The starting design was a 90-residue helical minibinder, modelled against an OB domain-containing protein.

Target sequence: MKIREIKRGMSGISVEGKIVEKSETRRVRTRYGLRSVADVTIQDDTGSIKLSLWEEKIDSVSIGDRVKVSDAYVTEFRNELQLNIPRSGNLEITEENILEL

Starting binder sequence: SFIRYQIGLIKYYVRAFVGSEEDEALKAFIKKIREFKRIFRARLKLEKPGSKEARKIERLIDIVKELELSADNGFPVDRILERLEEVENQ

This is the structural model for those sequences.
């Protein structure tokens, strides 16, 4: 689906986009204890959205990669929508960084 | 008040869920979250549309729906507590 179509409370969605921004990693308290999280901004031709990446997934992607998330769900914090990948979901790199030298 | 009491209960269950990695604890948490959703949806019907209380209940519904979606993945506890306090202090 296109990023513009994403609404609060959606789940079970597939979204594809290019990573254009990656936040610093931070540690947050969860049911599993302290876990590392970073946000990336993914962009398609309709808009952009933040995608929260946890633990090993943080370093699995780079700015410029095209990624597809499957079975994603949407959360909101401080009036921003965020895409999240549940344990049943997947993150796939569909094109690695293709920046021209 | 209804909202303050319910927020206190949600905070209790969220904090108790920390460190509970077992599938049975997850199922029990989800069951409790679904009970909160039912209670809030029923109470929302009793409030005047657009009222301050209705808006607070709608925000609580959003929060518990996100808890249900994120419980297995592991939601940021402090972020959830912050959102609950914002509703309480409106």

The end of the binder's helix 1 and the following loop lay against the target loop bearing R31 and Y32. Helix 3 ran across the target's Y73 and T75 and reached P86 and R87. The binder's next loop rested on target V28 and W54, and helix 4 met target F77 and R78.

All structures and binding effects described here were computed, and none was measured. Each candidate was made from the best design so far, called the parent, and its mutations were carried forward only if it outranked that parent.

## Candidate 1: E21->K and E82->D

The binder's loop residue E21 rested against target Y32, while E82 in helix 4 touched target F77 and formed a salt bridge with R78. In the variant carrying E21->K and E82->D, the predicted interaction was weakened. No reliable pose emerged. Aspartate keeps the charge but is one carbon shorter and may reach R78 poorly, though the charge reversal at 21 could also be responsible.

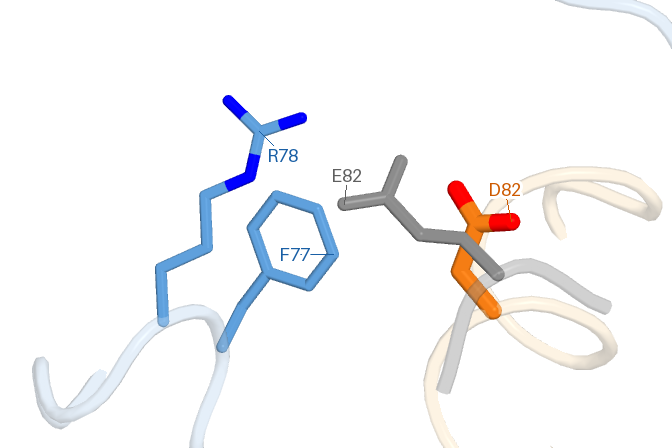
E82->D is shown beside target F77 and R78, with the old side chain gray, the new one orange and target residues blue. Each close-up shows one of several predicted models, with close polar atoms joined by dashes; only those that persist from model to model count as bonds in the text.

## Candidate 2: E66->K and D78->E

In helix 3, binder E66 lay against target T75 and hydrogen-bonded to the backbone of E76, close to that residue's own negative charge. Binder D78 in helix 4 paired with target R29. The expected effect of E66->K with D78->E on affinity was strongly detrimental. The variant could not be placed with confidence. Lysine might seem a cure for charge repulsion, but it cannot accept a hydrogen bond as glutamate can. Neither mutation was tested alone.

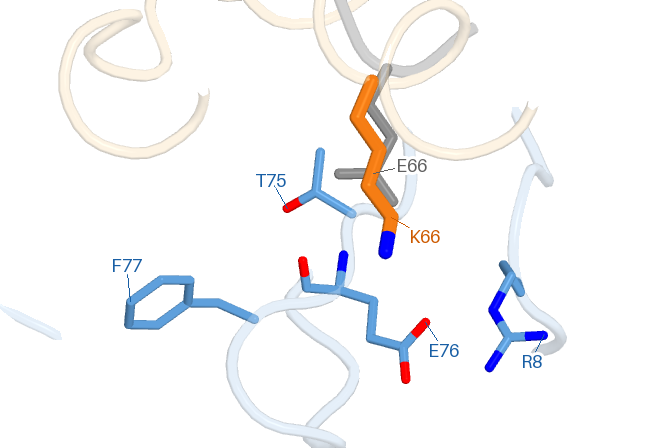
E66->K is laid onto the parent's pose, near target R8, T75, E76 and F77.

## Candidate 3: F17->N

The binder's F17, in helix 1, leaned on target R31. Against the parent, F17->N was predicted to bind worse. Its new contacts were uncertain. An aromatic ring offers arginine a broad, electron-rich face, which a small amide probably cannot replace.

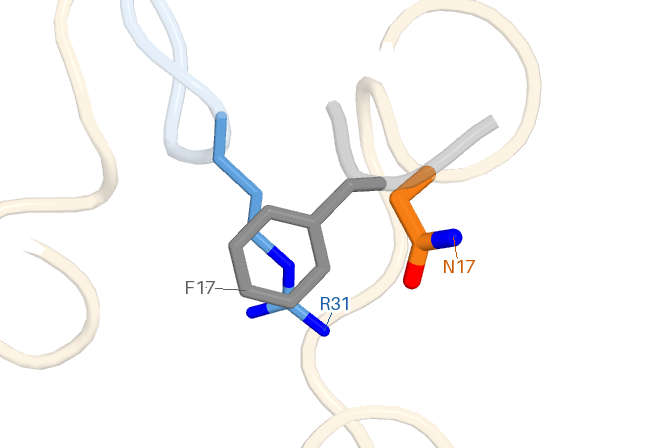
F17->N is shown with target R31.

## Candidate 4: R79->L

In helix 4, binder R79 touched target F77 and hydrogen-bonded to Q82, while sitting near the similarly charged R26. Modelled engagement of the target by the R79->L variant waned, and no dependable pose was found. Leucine removes the repulsion, but arginine's reach and polar tip may have been worth more.

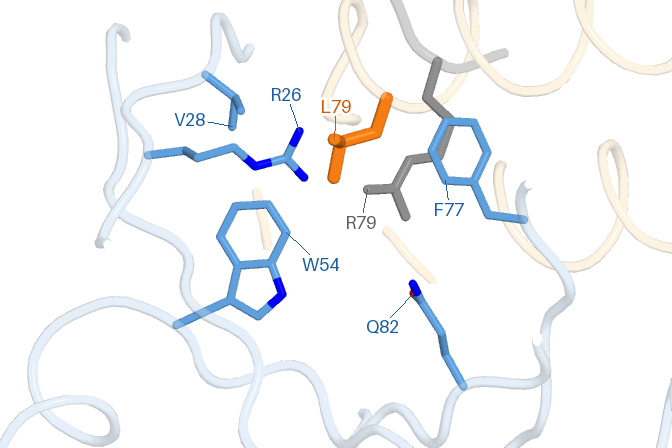
R79->L is shown among target R26, V28, W54, F77 and Q82.

## Candidate 5: E22->G

Binder E22, in the loop after helix 1, only grazed target R31. Between E22->G and the parent, the advantage in predicted binding went to the variant, which became the new parent. G22 also made little contact with R31, while binder G19 lost its backbone hydrogen bond to that residue and binder E21 left target Y32. These contacts do not explain the gain. Glycine may have let the loop adopt a less strained shape.

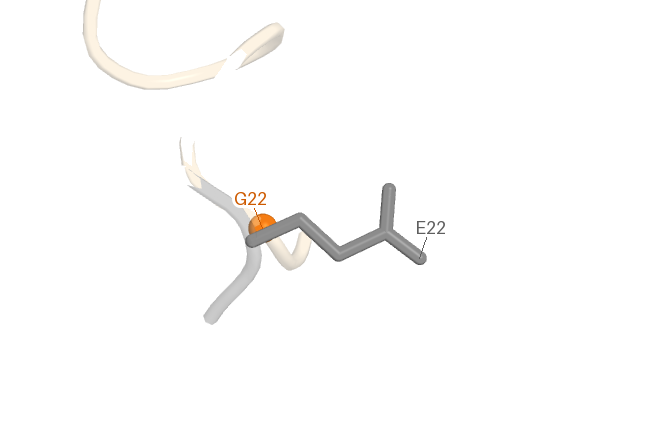
E22->G is shown with no target residue close enough to be drawn.

## Candidate 6: R79->L

With G22 in place, binder R79 still lay against target F77 and near R26, but lacked the bond to Q82. Predicted affinity following R79->L turned out much lower. The complex was too uncertain to inspect. Since leucine fared poorly in both parents, the Q82 bond is unlikely to be the whole explanation, and arginine's contact with the F77 ring may matter.

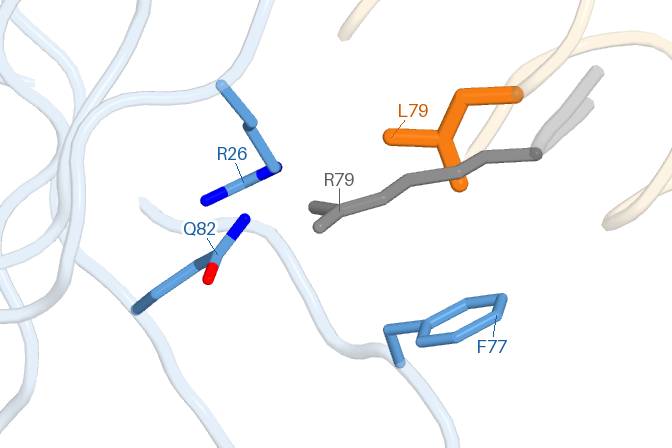
R79->L is shown with target R26, F77 and Q82.

## Candidate 7: S70->N and D72->A

In helix 3, binder S70 touched target Y73, while D72 made a backbone hydrogen bond to target Y32 and a salt bridge with R87. In the variant carrying S70->N and D72->A, the predicted interaction was greatly strengthened, and both mutations joined G22 in the parent.

The binder shifted on the target. N70 hydrogen-bonded to target Y73, and the A72 backbone to target R87. Binder N73 gave up its bond to target Y73, settling against P86 and bonding to the R87 backbone. Binder K65 bonded to the backbone of target G9, binder E66 escaped the charge of target E76, and binder P76 left target V28. Asparagine's longer reach and alanine's small size may together have allowed a better fit, so neither gets sole credit.

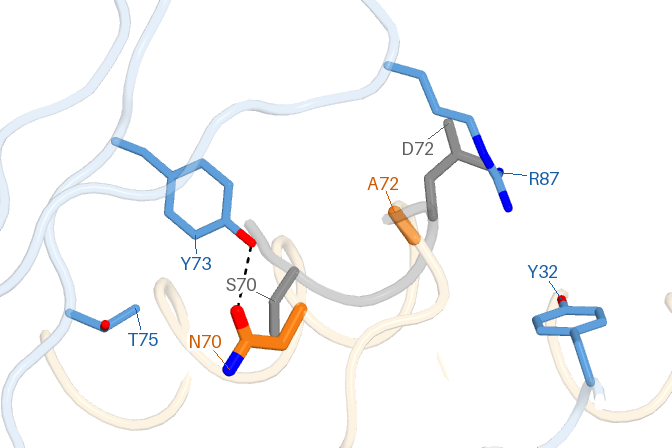
D72->A and S70->N are shown with target Y32, Y73, T75 and R87.

## Candidate 8: F17->Y and L69->Y

Binder F17 rested on target R31, and L69 in helix 3 on target Y73. The computed effect of F17->Y with L69->Y on affinity was severely detrimental. No trustworthy pose resulted. Tyrosine at 69 may have crowded the interface, or the added hydroxyl at 17 may have lacked a partner.

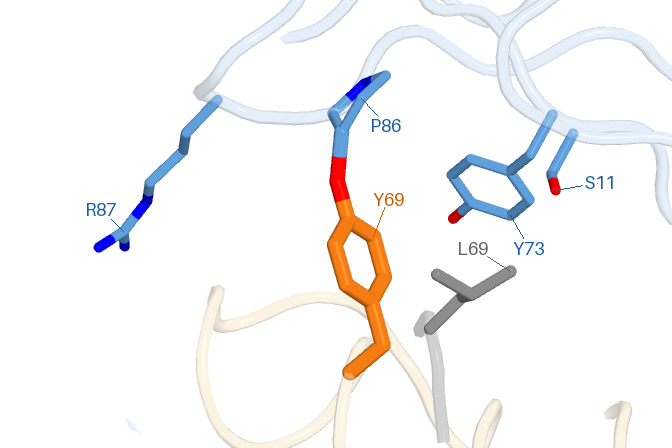
L69->Y is shown with target S11, Y73, P86 and R87.

## Candidate 9: G22->R and A72->W

In this parent, binder G22 and A72 made backbone hydrogen bonds to target R31 and R87, respectively. Relative to it, G22->R with A72->W was predicted to bind far worse. The binder's placement was unresolved. Arginine could be repelled by R31, and tryptophan could be too bulky beside R87.

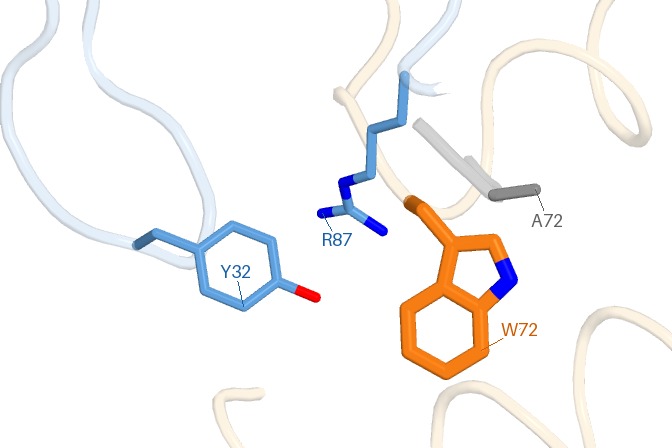
A72->W is laid onto the parent's pose, near target Y32 and R87.

## Candidate 10: N70->A

Binder N70 hydrogen-bonded to target Y73 from helix 3. Predicted engagement by the N70->A variant waned sharply. Alanine scarcely reached Y73, and binder A72 also lost its backbone bond to target R87. This single mutation suggests that the asparagine both supplied a polar contact and held the neighbouring part of the helix in position.

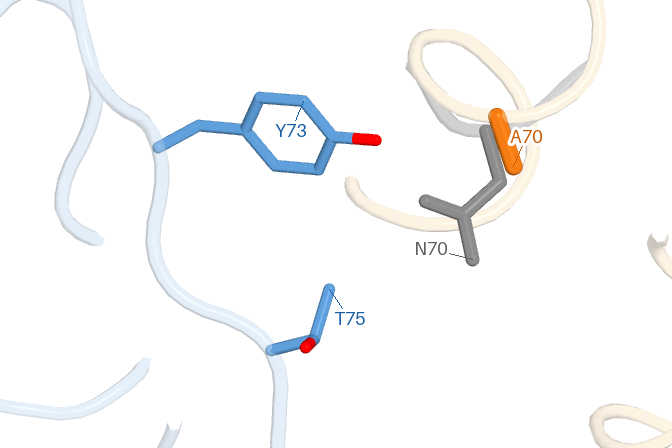
N70->A is shown with target Y73 and T75.

## Candidate 11: G22->Q and E82->D

The backbone of binder G22 bonded to target R31, and binder E82 engaged target F77 and R78. Compared with the G22->Q, E82->D variant, the parent held a large advantage in modelled binding. Q22 kept the backbone bond, although binder S20 lost a hydrogen bond to R31. D82 lost the salt bridge and only brushed F77. As in candidate 1, a shorter acid is a plausible cause, but the loop change may have contributed.

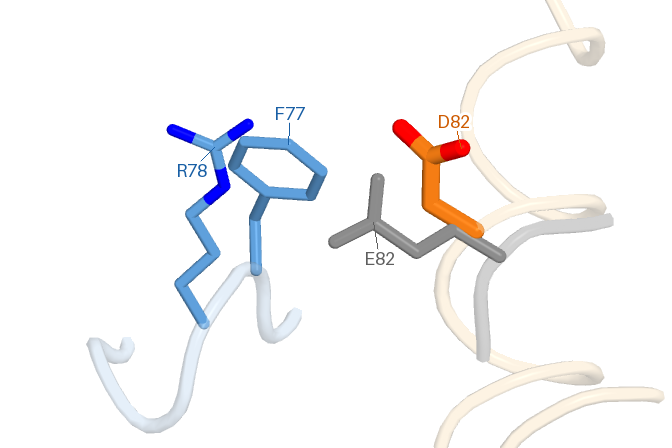
E82->D is shown with target F77 and R78.

## Candidate 12: F75->H

Binder F75, in the loop between helices 3 and 4, nestled against target W54 and Y73. Computed affinity following F75->H turned out lower. Histidine kept both contacts and even added a hydrogen bond to Y73. This aromatic patch probably prefers a more hydrophobic ring, since a new hydrogen bond does not always repay the cost of taking a polar group out of water.

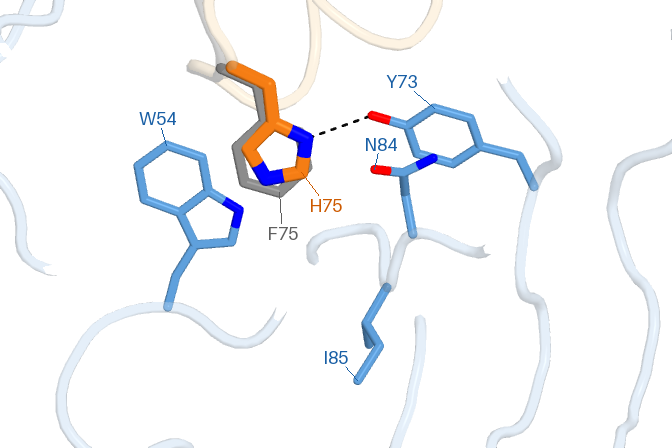
F75->H is shown with target W54, Y73, N84 and I85.

## Candidate 13: L26->W and E82->M

Binder L26, in helix 2, lay at the fringe of target R31 and Y32, while E82 touched target F77 and paired with R78. In the variant carrying L26->W and E82->M, the predicted interaction was greatly weakened.

M82 lay against F77 and R78 without a salt bridge. W26 pressed on target R31, which gained a salt bridge with binder D23 and a bond to the A71 backbone but lost its contacts with binder F17 and S20. Binder F75 also reached target I85. The new contacts apparently did not make up for the lost charge pair, the rearrangement around R31, or both.

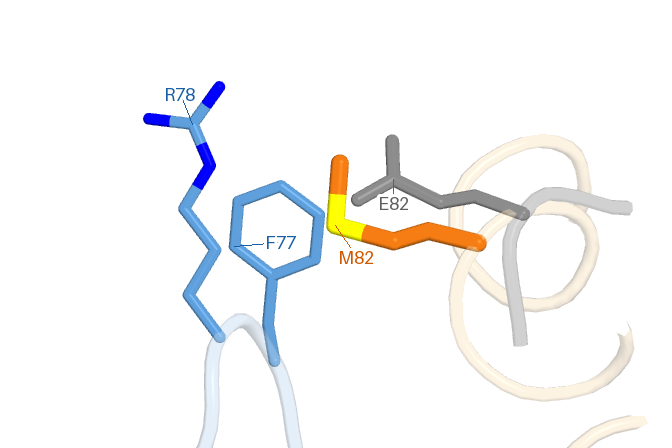
E82->M is shown with target F77 and R78.

## Candidate 14: F17->A

The ring of binder F17 still lay against target R31. The expected effect of F17->A on affinity was strongly detrimental. No pose was secure enough to interpret. Together with F17->N, this suggests that R31 needs a broad packing surface that small residues, polar or not, fail to provide.

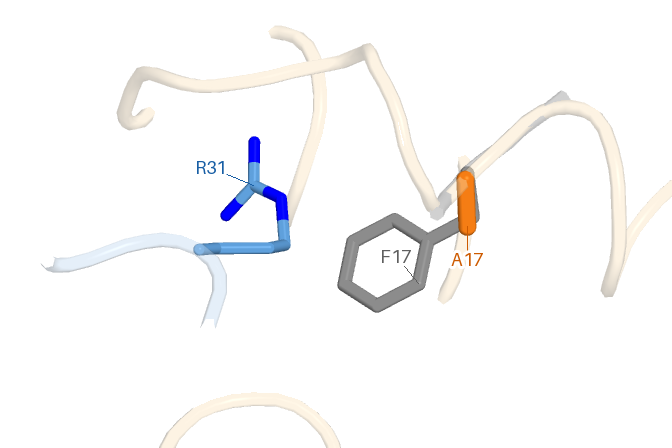
F17->A is laid onto the parent's pose, beside target R31.

## Candidate 15: L26->E and E82->K

Binder L26 made only glancing contact with target R31 and Y32, and binder E82 met target F77 and R78. Against the parent, L26->E with E82->K was predicted to bind far worse. Its contacts could not be assigned reliably. Lysine would face R78 with a like charge, and glutamate at 26 might disturb the binder's own hydrophobic packing.

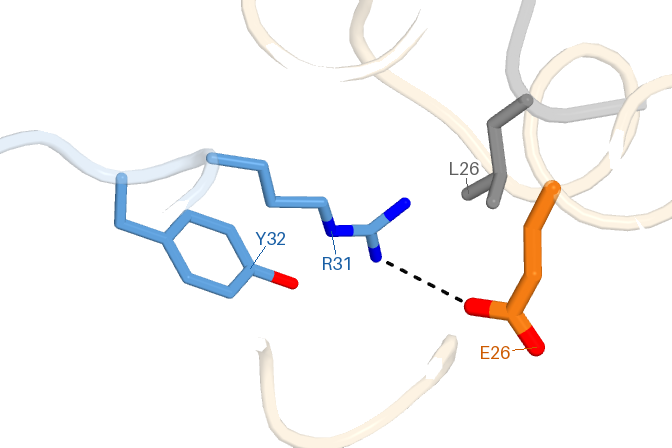
L26->E is shown with target R31 and Y32.

## Candidate 16: G22->W and E66->S

Binder G22 bonded through its backbone to target R31, while E66 touched target T75 and bonded to the E76 backbone. With G22->W and E66->S, modelled engagement of the target fell steeply, and no convincing pose remained. Serine is probably too short to replace glutamate here, and tryptophan may have restricted the loop, but their effects cannot be separated.

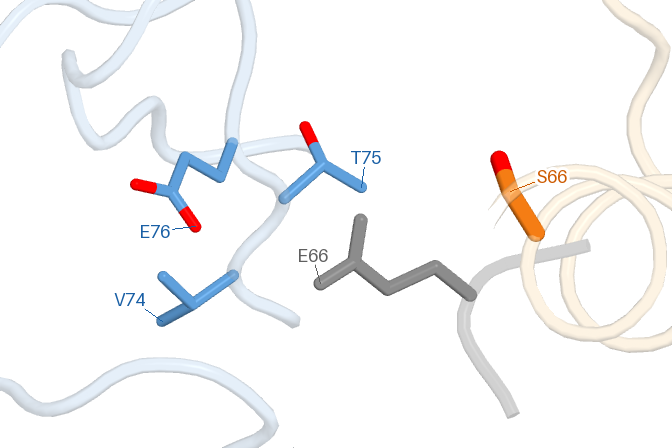
E66->S is shown with target V74, T75 and E76.

## The top-ranked design

Candidate 7, carrying E22->G, S70->N and D72->A, was the best of the series. It ranked far above the start in predicted binding, and its interface was modelled with confidence.

Final binder sequence: SFIRYQIGLIKYYVRAFVGSEGDEALKAFIKKIREFKRIFRARLKLEKPGSKEARKIERLIDIVKELELNAANGFPVDRILERLEEVENQ

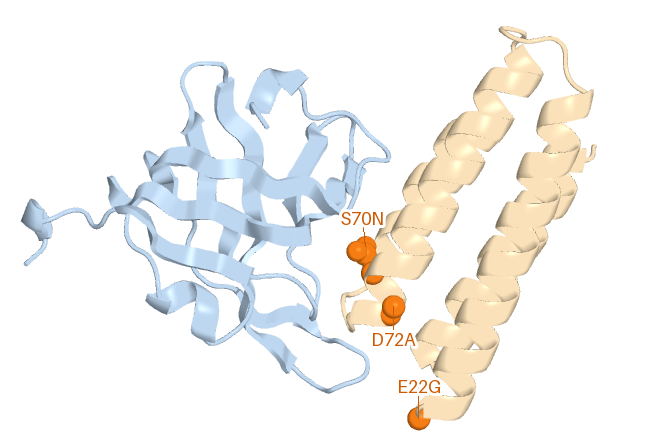
The whole final complex is shown with the target pale blue, the binder pale orange and the side chains that differ from the start as orange spheres.

## What this target wants

The clearest evidence came from single mutations. In the binder, the predictions favor phenylalanine at 17 against target R31, asparagine at 70 bonding to target Y73, a hydrophobic ring at 75 on target W54 and Y73, and arginine over leucine at 79 beside target F77. They also favor glycine over glutamate at loop position 22.

Less certainly, because the mutations came in pairs, they favor alanine at binder position 72, leucine at 26 and 69, and glutamates at 66 and 82, long enough to reach the target's E76 backbone and R78 side chain. They argue against shrinking 17 or 70, adding bulk at 22, 69 or 72, and shortening those glutamates or changing their charge. Above all, they favor keeping the aromatic packing, even where a substitution offers an extra hydrogen bond or relief from a nearby like charge.